A GrpB family protein from Actinomycetota posed a mixed problem in recognition. Its site interleaved hydrophobic side chains with charged residues and exposed backbone, so a partner had to cover nonpolar surface while compensating polar groups for the water they lost. The candidate was a 66-residue minibinder with three helices.

Target sequence: MRVFVVPYDECWPSAFESVRRELVAALAPGTVSAIEHVGSTAVPGLPAKPVIDVDVVADEAQLAGVIAALCAAGYVHRGERGIPGRHAFESPPHGVPRHVYVCVEGCLALRNHLAVRDVLRNDPLLRAEYAAVKEALAGRDLASVEEYVAGKTAVLQQVLKASGMTAHELESVASMNA

Starting binder: QAFMNPDGVTVQDFKDAAKEHLDMSDEEIEKILEKILKSLGDNKTEKAFKRKVKKLYGKLAFPASF

Co-folded model of the target and the binder:
């Protein structure tokens, strides 16, 4: 298998804004708490796969309505896929390439996404270290998914630690990656 | 405290994540599943196979977002 990344594209913030406007148009006013740009395309200067990762943030009372509105807009709800509070969707096949999630406020997945984004935005040394790891993995004919995961895990744990996550939260993420 | 729970994961969820995040072909995914099956040796059961696939999905799900 090969994992493809490209240099950071200064158009990614505008691509996210385009996706955000589509989502706002599909949602009733006041039905979500936030629409967050996450993943590596949310970090200026970081190489990434050119797909816009988006977390739509909703509380428990809003969740069913947000899911229904996205489905009416052509998304397919795929469920939590084992990640409590994070709902995956298959996006419509056209437009800006995207991965859209609906995340319940306070869930660990959302906190991880925001923590990694915010640390990498504000720490040029960790950002550069992670970029180097991603570029070293990119374009290789990787023998396994395990090789991919192992290559990224150490730096991502350093990033989460820098975010102020508790030892318990770090261990929860580490056991998923081990 | 919410955390990822592999018990809510299917084999299809792993396949879908591998296609979405790693751009893997169906052939490449089937080779991974075959390697997992072979790794079980004489203890090939559906439960043991599913457990290993779910664990691999769990390892993939967080890093694939970044």
């Amino acid at each position: 298998m090969r994992v493809f990344v490209v240099p950071y594209d200064e158009c990614w913030p505008s691509a996210f804004e385009s996706v955000r406007r589509e989502l706002v148009a599909a949602l009733a006013p006041g039905t979500v708490s936030a629409i967050e740009h996450v993943g590596s395309t949310a970090v200026p200067g970081l190489p990434a796969k050119p797909v816009i990762d988006v977390d739509v943030v909703a509380d428990e009372a809003q969740l069913a309505g947000v899911i229904a509105a996205l489905c009416a807009a052509g998304y397919v709800h795929r469920g939590e896929r084992g990640i409590p509070g994070r709902h995956a969707f298959e996006s419509p096949p056209h437009g800006v390439p995207r991965h859209v999630y609906v995340c319940v406020e306070g869930c660990l997945a959302l906190r991880n996404h925001l923590a990694v984004r915010d640390v990498l935005r504000n720490d040029p040394l960790l950002r550069a270290e992670y970029a180097a790891v991603k570029e070293a993995l990119a374009g290789r004919d990787l023998a396994s998914v395990e090789e991919y995961v192992a290559g990224k895990t150490a730096v991502l744990q350093q990033v989460l630690k820098a975010s102020g996550m508790t030892a318990h939260e770090l261990e929860s993420v580490a056991s998923m990656n081990a | 405290q919410a955390f990822m729970n592999p018990d809510g994961v299917t084999v299809q969820d792993f396949k879908d994540a591998a296609k979405e995040h790693l751009d893997m072909s169906d052939e490449e995914i089937e080779k991974i599943l075959e390697k997992i099956l072979k790794s079980l040796g004489d203890n090939k059961t559906e439960k043991a196979f599913k457990r290993k696939v779910k664990k691999l999905y769990g390892k993939l799900a967080f890093p694939a977002s970044f």

All structures and outcomes described here were predicted computationally, and none was measured in an experiment. Each mutant was made from, and compared with, the best design so far, called the template.

The substitution I32->E, in the binder's second helix, made predicted binding much stronger. Isoleucine had only grazed target V145, whereas glutamate lay against S144 and V145 and hydrogen-bonded to the V145 backbone. The target passed from loop to helix there, and the free amide groups at the start of a helix probably suited a carboxylate. Among other shifts, binder K35 gained a hydrogen bond to the backbone of target A143. This mutant became the template.

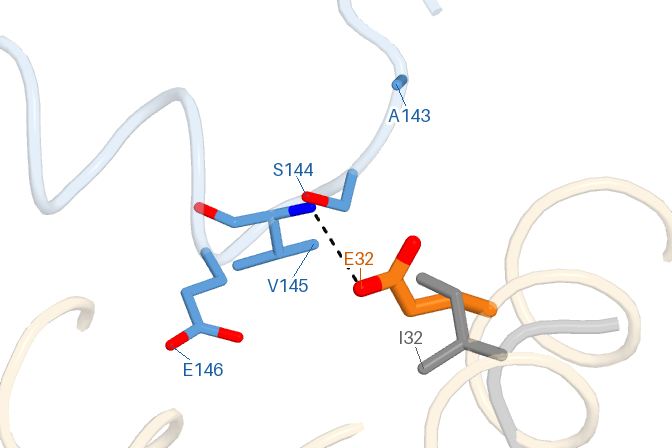
I32->E beside target A143, S144, V145 and E146, with the old side chain gray, the new one orange and target residues blue. The close-ups each come from a single predicted structure, whose polar contacts are dashed; a bond that most other predictions lack is treated as absent in the text.

Together, F3->L in the N-terminal loop and S65->F in the third helix were predicted to weaken binding. Leucine kept the contacts with target L108, S172 and M176 and added V173. The ring at position 65 reached target Y101 and H113 but gave up serine's hydrogen bonds to D53 and H99. Either substitution could have been responsible, and neither was kept.

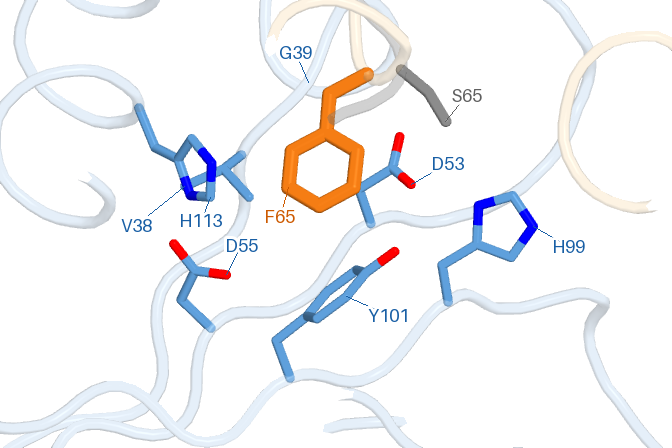
S65->F among target V38, G39, D53, D55, H99, Y101 and H113.

With E32->R and the third-helix substitution K52->L, predicted binding was much weaker. The mutant could not be placed reliably on the target, so its contacts were unknown. Binder K52 had scarcely reached target E146, while E32 had supplied a hydrogen-bond acceptor that an arginine side chain lacks. The charge reversal was thus a plausible cause, though it was not tested alone.

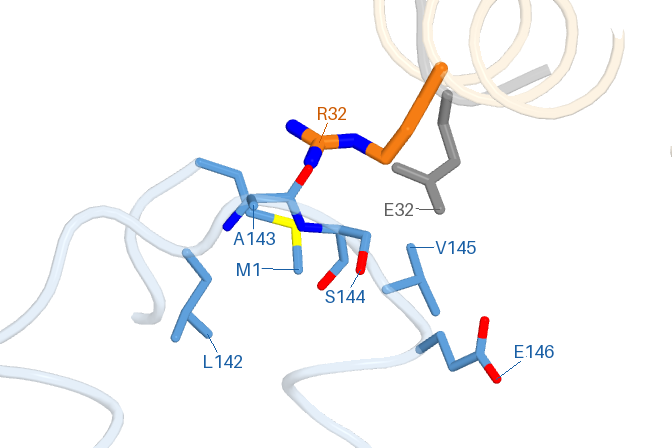
E32->R, overlaid on the template's pose, near target M1 and L142 through E146.

L56->E, in the third helix, was predicted to weaken binding greatly. Leucine had rested against target E146, and no dependable arrangement emerged for its replacement. Exchanging a nonpolar contact for two neighboring negative charges probably caused repulsion, and the template kept L56.

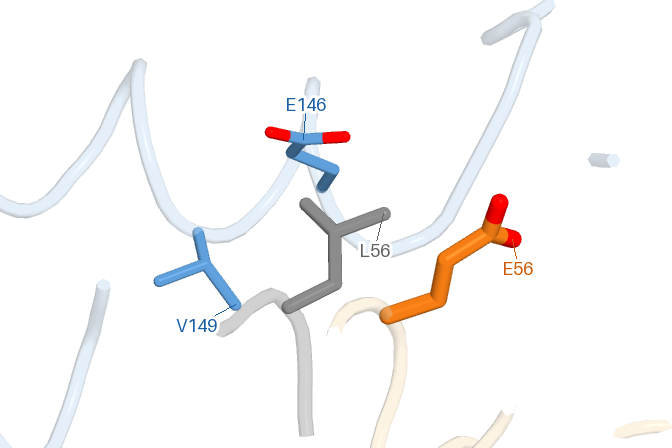
L56->E with target E146 and V149.

The mutant combining L56->Y and S65->H had weaker predicted binding. Tyrosine stayed against target E146 and added a hydrogen bond to it. Histidine preserved bonds to target S40 and D53 and met Y101 and H113, but lost the bond to H99. Nearby, binder L60 left target V149, and binder F62 and A64 lost contacts with target H113. The larger rings may have displaced the third helix, although their effects could not be separated.

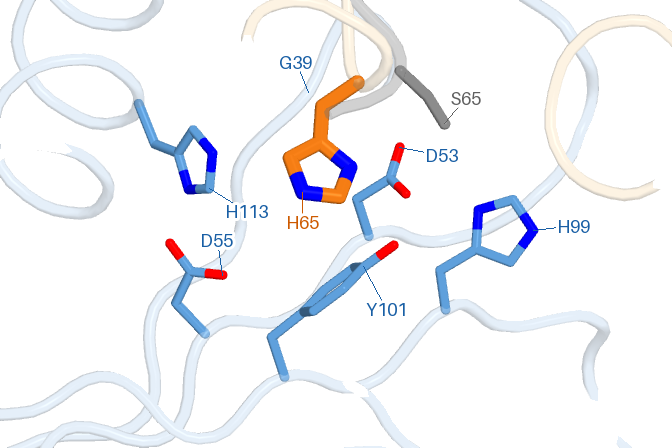
S65->H amid target G39, D53, D55, H99, Y101 and H113.

Shortening a side chain through E32->D left predicted binding much weaker. Glutamate had fitted against target S144 and V145, but the aspartate mutant had no trustworthy bound structure. Since the charge was unchanged, the result suggested that glutamate's extra methylene was needed to deliver the carboxylate to the target backbone.

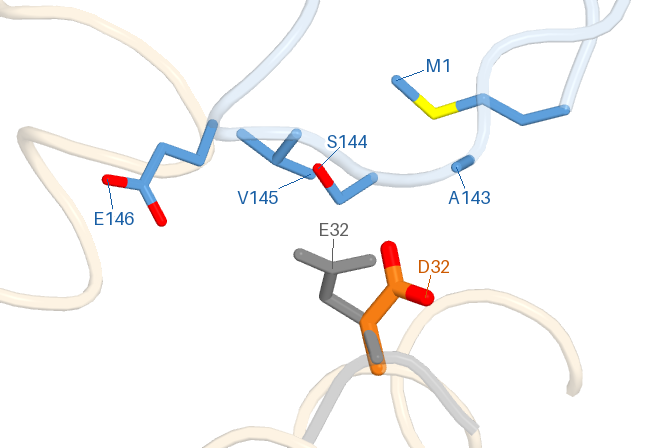
E32->D, superimposed on the template's pose, with target M1 and A143 through E146.

K35->M, in the second helix, was predicted to weaken binding sharply. Lysine had donated a hydrogen bond to the backbone of target A143, which methionine's side chain, though similarly long and flexible, could not do. That loss was a likely explanation, but the mutant's placement was too uncertain to confirm it. The template still carried only I32->E.

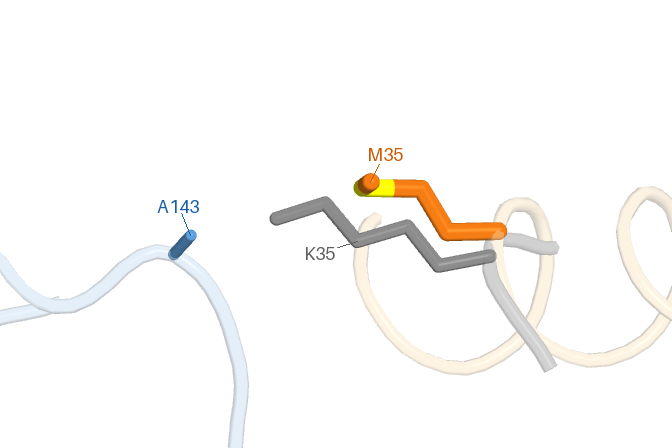
K35->M, laid onto the template's pose, beside target A143.

When G8->K in the N-terminal loop accompanied A61->V in the third helix, predicted binding was stronger. Lysine, like glycine before it, merely brushed target R81 and G82. Valine settled against target I83, which alanine had hardly reached, and binder F3 and M4 also closed on I83. A small hydrophobic cluster offered a reasonable explanation, although neither substitution was tested separately. Both entered the template.

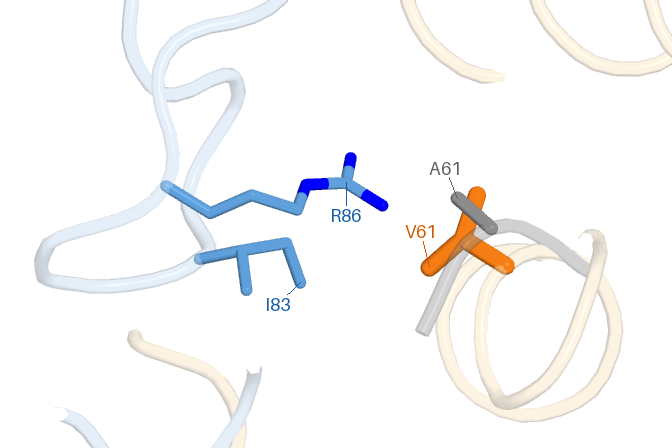
A61->V next to target I83 and R86.

The third-helix pair L56->F and L60->M was predicted to weaken binding. Phenylalanine retained the contact with target E146 but lost V145, and methionine only skimmed target V145 and V149, where leucine had been seated. Binder F14 also drew away from V145. Both replacements were hydrophobic, so shape seemed to matter on this helix face, and the two leucines stayed.

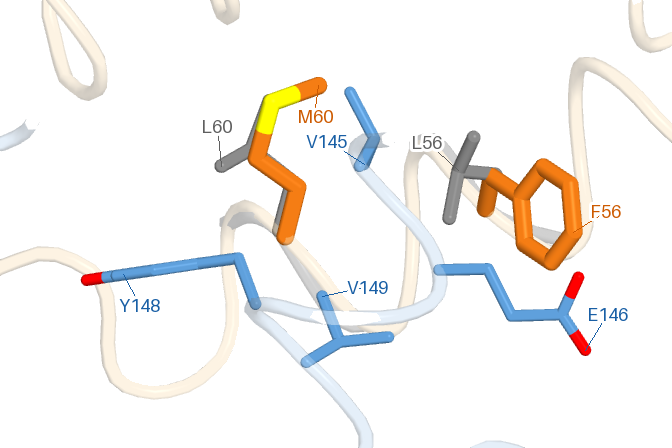
L56->F and L60->M opposite target V145, E146, Y148 and V149.

Adding a hydroxyl through F14->Y, in the first helix, left predicted binding essentially unchanged. Phenylalanine had leaned on target V145, whereas tyrosine made only marginal contact. That particular interaction apparently contributed little, and F14 was retained.

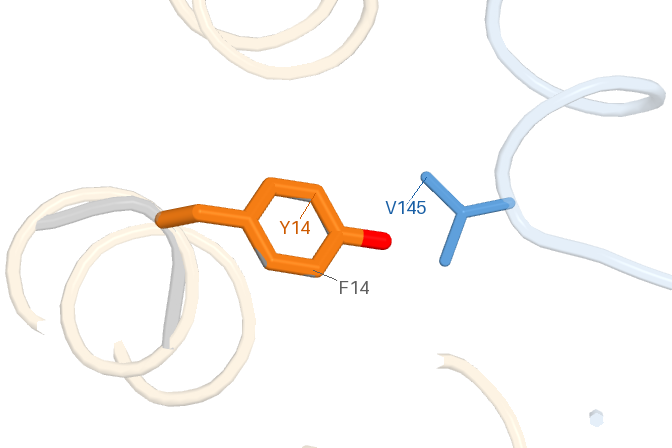
F14->Y near target V145.

After F62->L in the third helix, predicted binding was about the same. The ring had contacted target N112, L160 and V173. Leucine kept V173 and formed a hydrogen bond to N112 through its own backbone. An aromatic group therefore seemed dispensable here, but the template was left as it was.

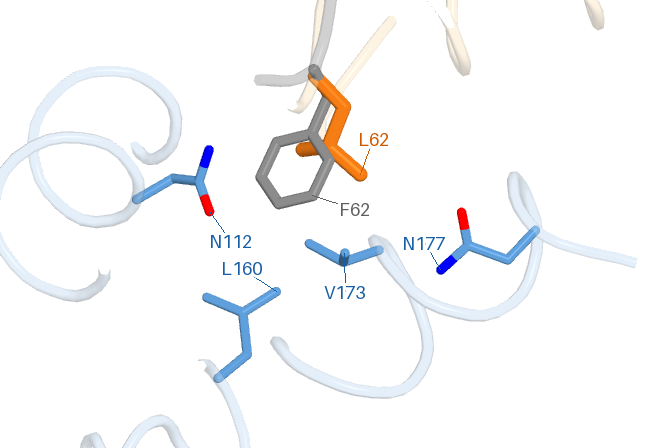
F62->L among target N112, L160, V173 and N177.

F3->L, this time alone, made predicted binding much weaker. In the current template the ring lay against target I83, A109 and M176, whereas leucine found no lasting contact. Binder P63 also parted from target L156. The broad ring may have helped to hold the loop in place. Leucine had kept its contacts in the earlier double mutant, so the extent of the loss probably depended on the surrounding sequence.

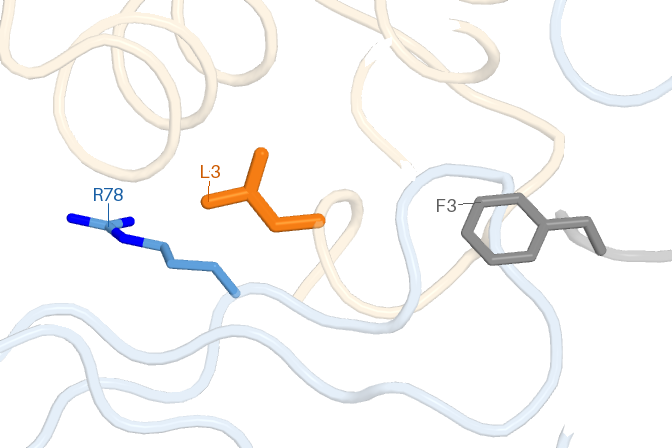
F3->L near target R78, with the template laid onto the mutant's pose.

S65->I had no appreciable effect on predicted binding. Isoleucine surrendered the hydrogen bond to target D53, preserved the main-chain bond with S40, and nestled among V38, G39, D53 and H113. The added packing may have offset the lost polar interaction. Serine remained in the template, although its hydroxyl appeared not to be essential.

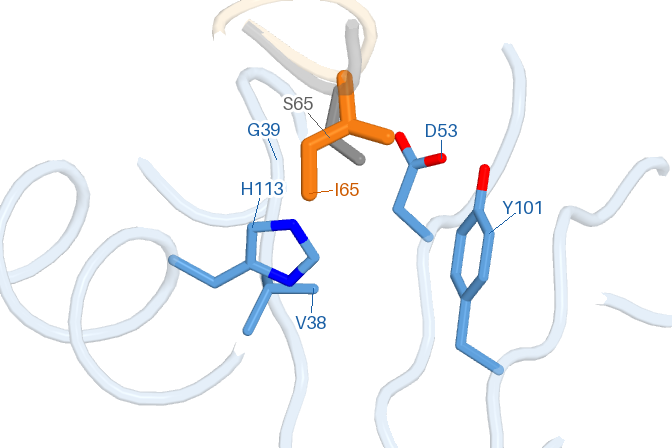
S65->I with target V38, G39, D53, Y101 and H113.

For Y57->I, in the third helix, predicted binding was far weaker. Tyrosine had hydrogen-bonded to the backbone of target R81, while isoleucine made no persistent contact. Binder N5 lost its main-chain bond to target G82, and binder F3 left target I83 and A109, although some new contacts formed elsewhere. Tyrosine's reach and hydroxyl probably helped to align the binder with this target loop.

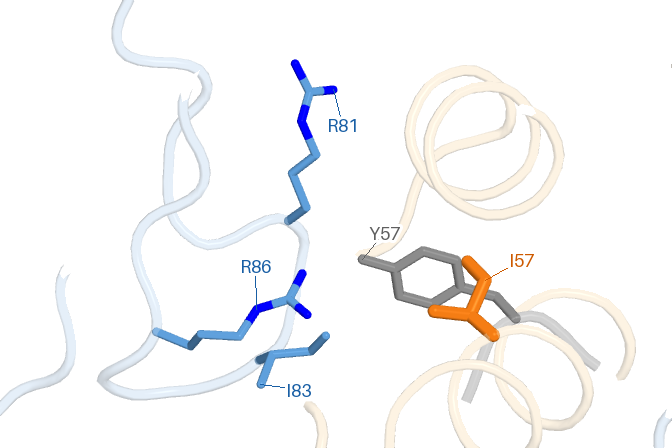
Y57->I beside target R81, I83 and R86.

P63->V, in the third helix, was predicted to strengthen binding. Proline had contacted target L156. Valine kept that contact, extended it to Y148, V149 and K152, and hydrogen-bonded to K152 through its backbone. Binder F62 and F66 also met target L156, though a few other contacts lapsed. Fuller coverage of the target helix, perhaps helped by release from proline's backbone constraint, was the likely reason. The substitution was kept.

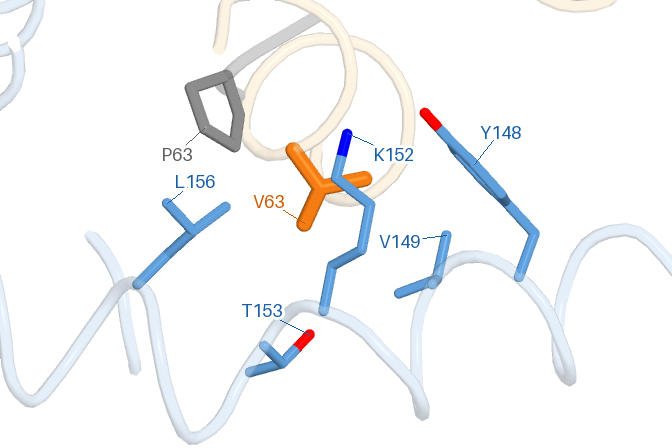
P63->V facing target Y148, V149, K152, T153 and L156.

The best design overall thus carried G8->K, I32->E, A61->V and P63->V. Its interface was modelled with confidence, and its predicted binding was much stronger than that of the starting binder.

Final binder: QAFMNPDKVTVQDFKDAAKEHLDMSDEEIEKELEKILKSLGDNKTEKAFKRKVKKLYGKLVFVASF

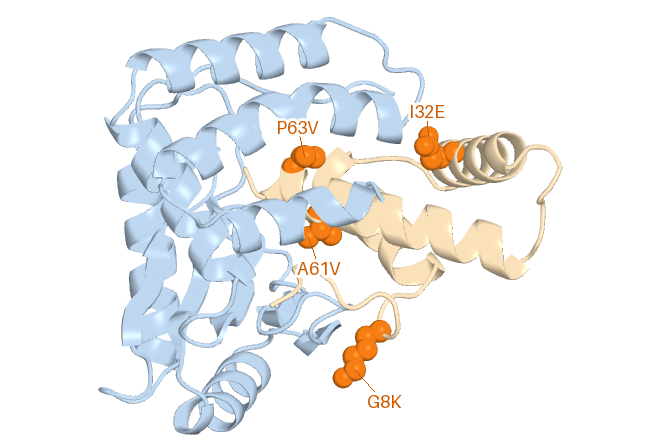
The final complex, with the target pale blue, the binder pale orange and the side chains that differ from the start as orange spheres.

Taken together, the predictions favored a binder whose polar side chains reached the target's backbone: glutamate at position 32 for target V145, lysine at 35 for target A143, and tyrosine at 57 for target R81. They also favored closely fitted nonpolar groups, namely phenylalanine at 3 against target I83 and M176, leucines at 56 and 60 around target V145, and valine at 63 along the same target helix. Valine at 61, facing target I83, was favored in company with lysine at 8. Binder positions 14, 62 and 65 were more forgiving, accepting tyrosine, leucine and isoleucine respectively.

The predictions argued against shortening binder E32, removing the hydrogen-bond donors at 35 and 57, trading the ring at 3 for leucine, or placing an acid at 56 beside target E146. Rings at 56 or 65, methionine at 60, arginine at 32 and leucine at 52 were also disfavored, though only on the evidence of paired substitutions.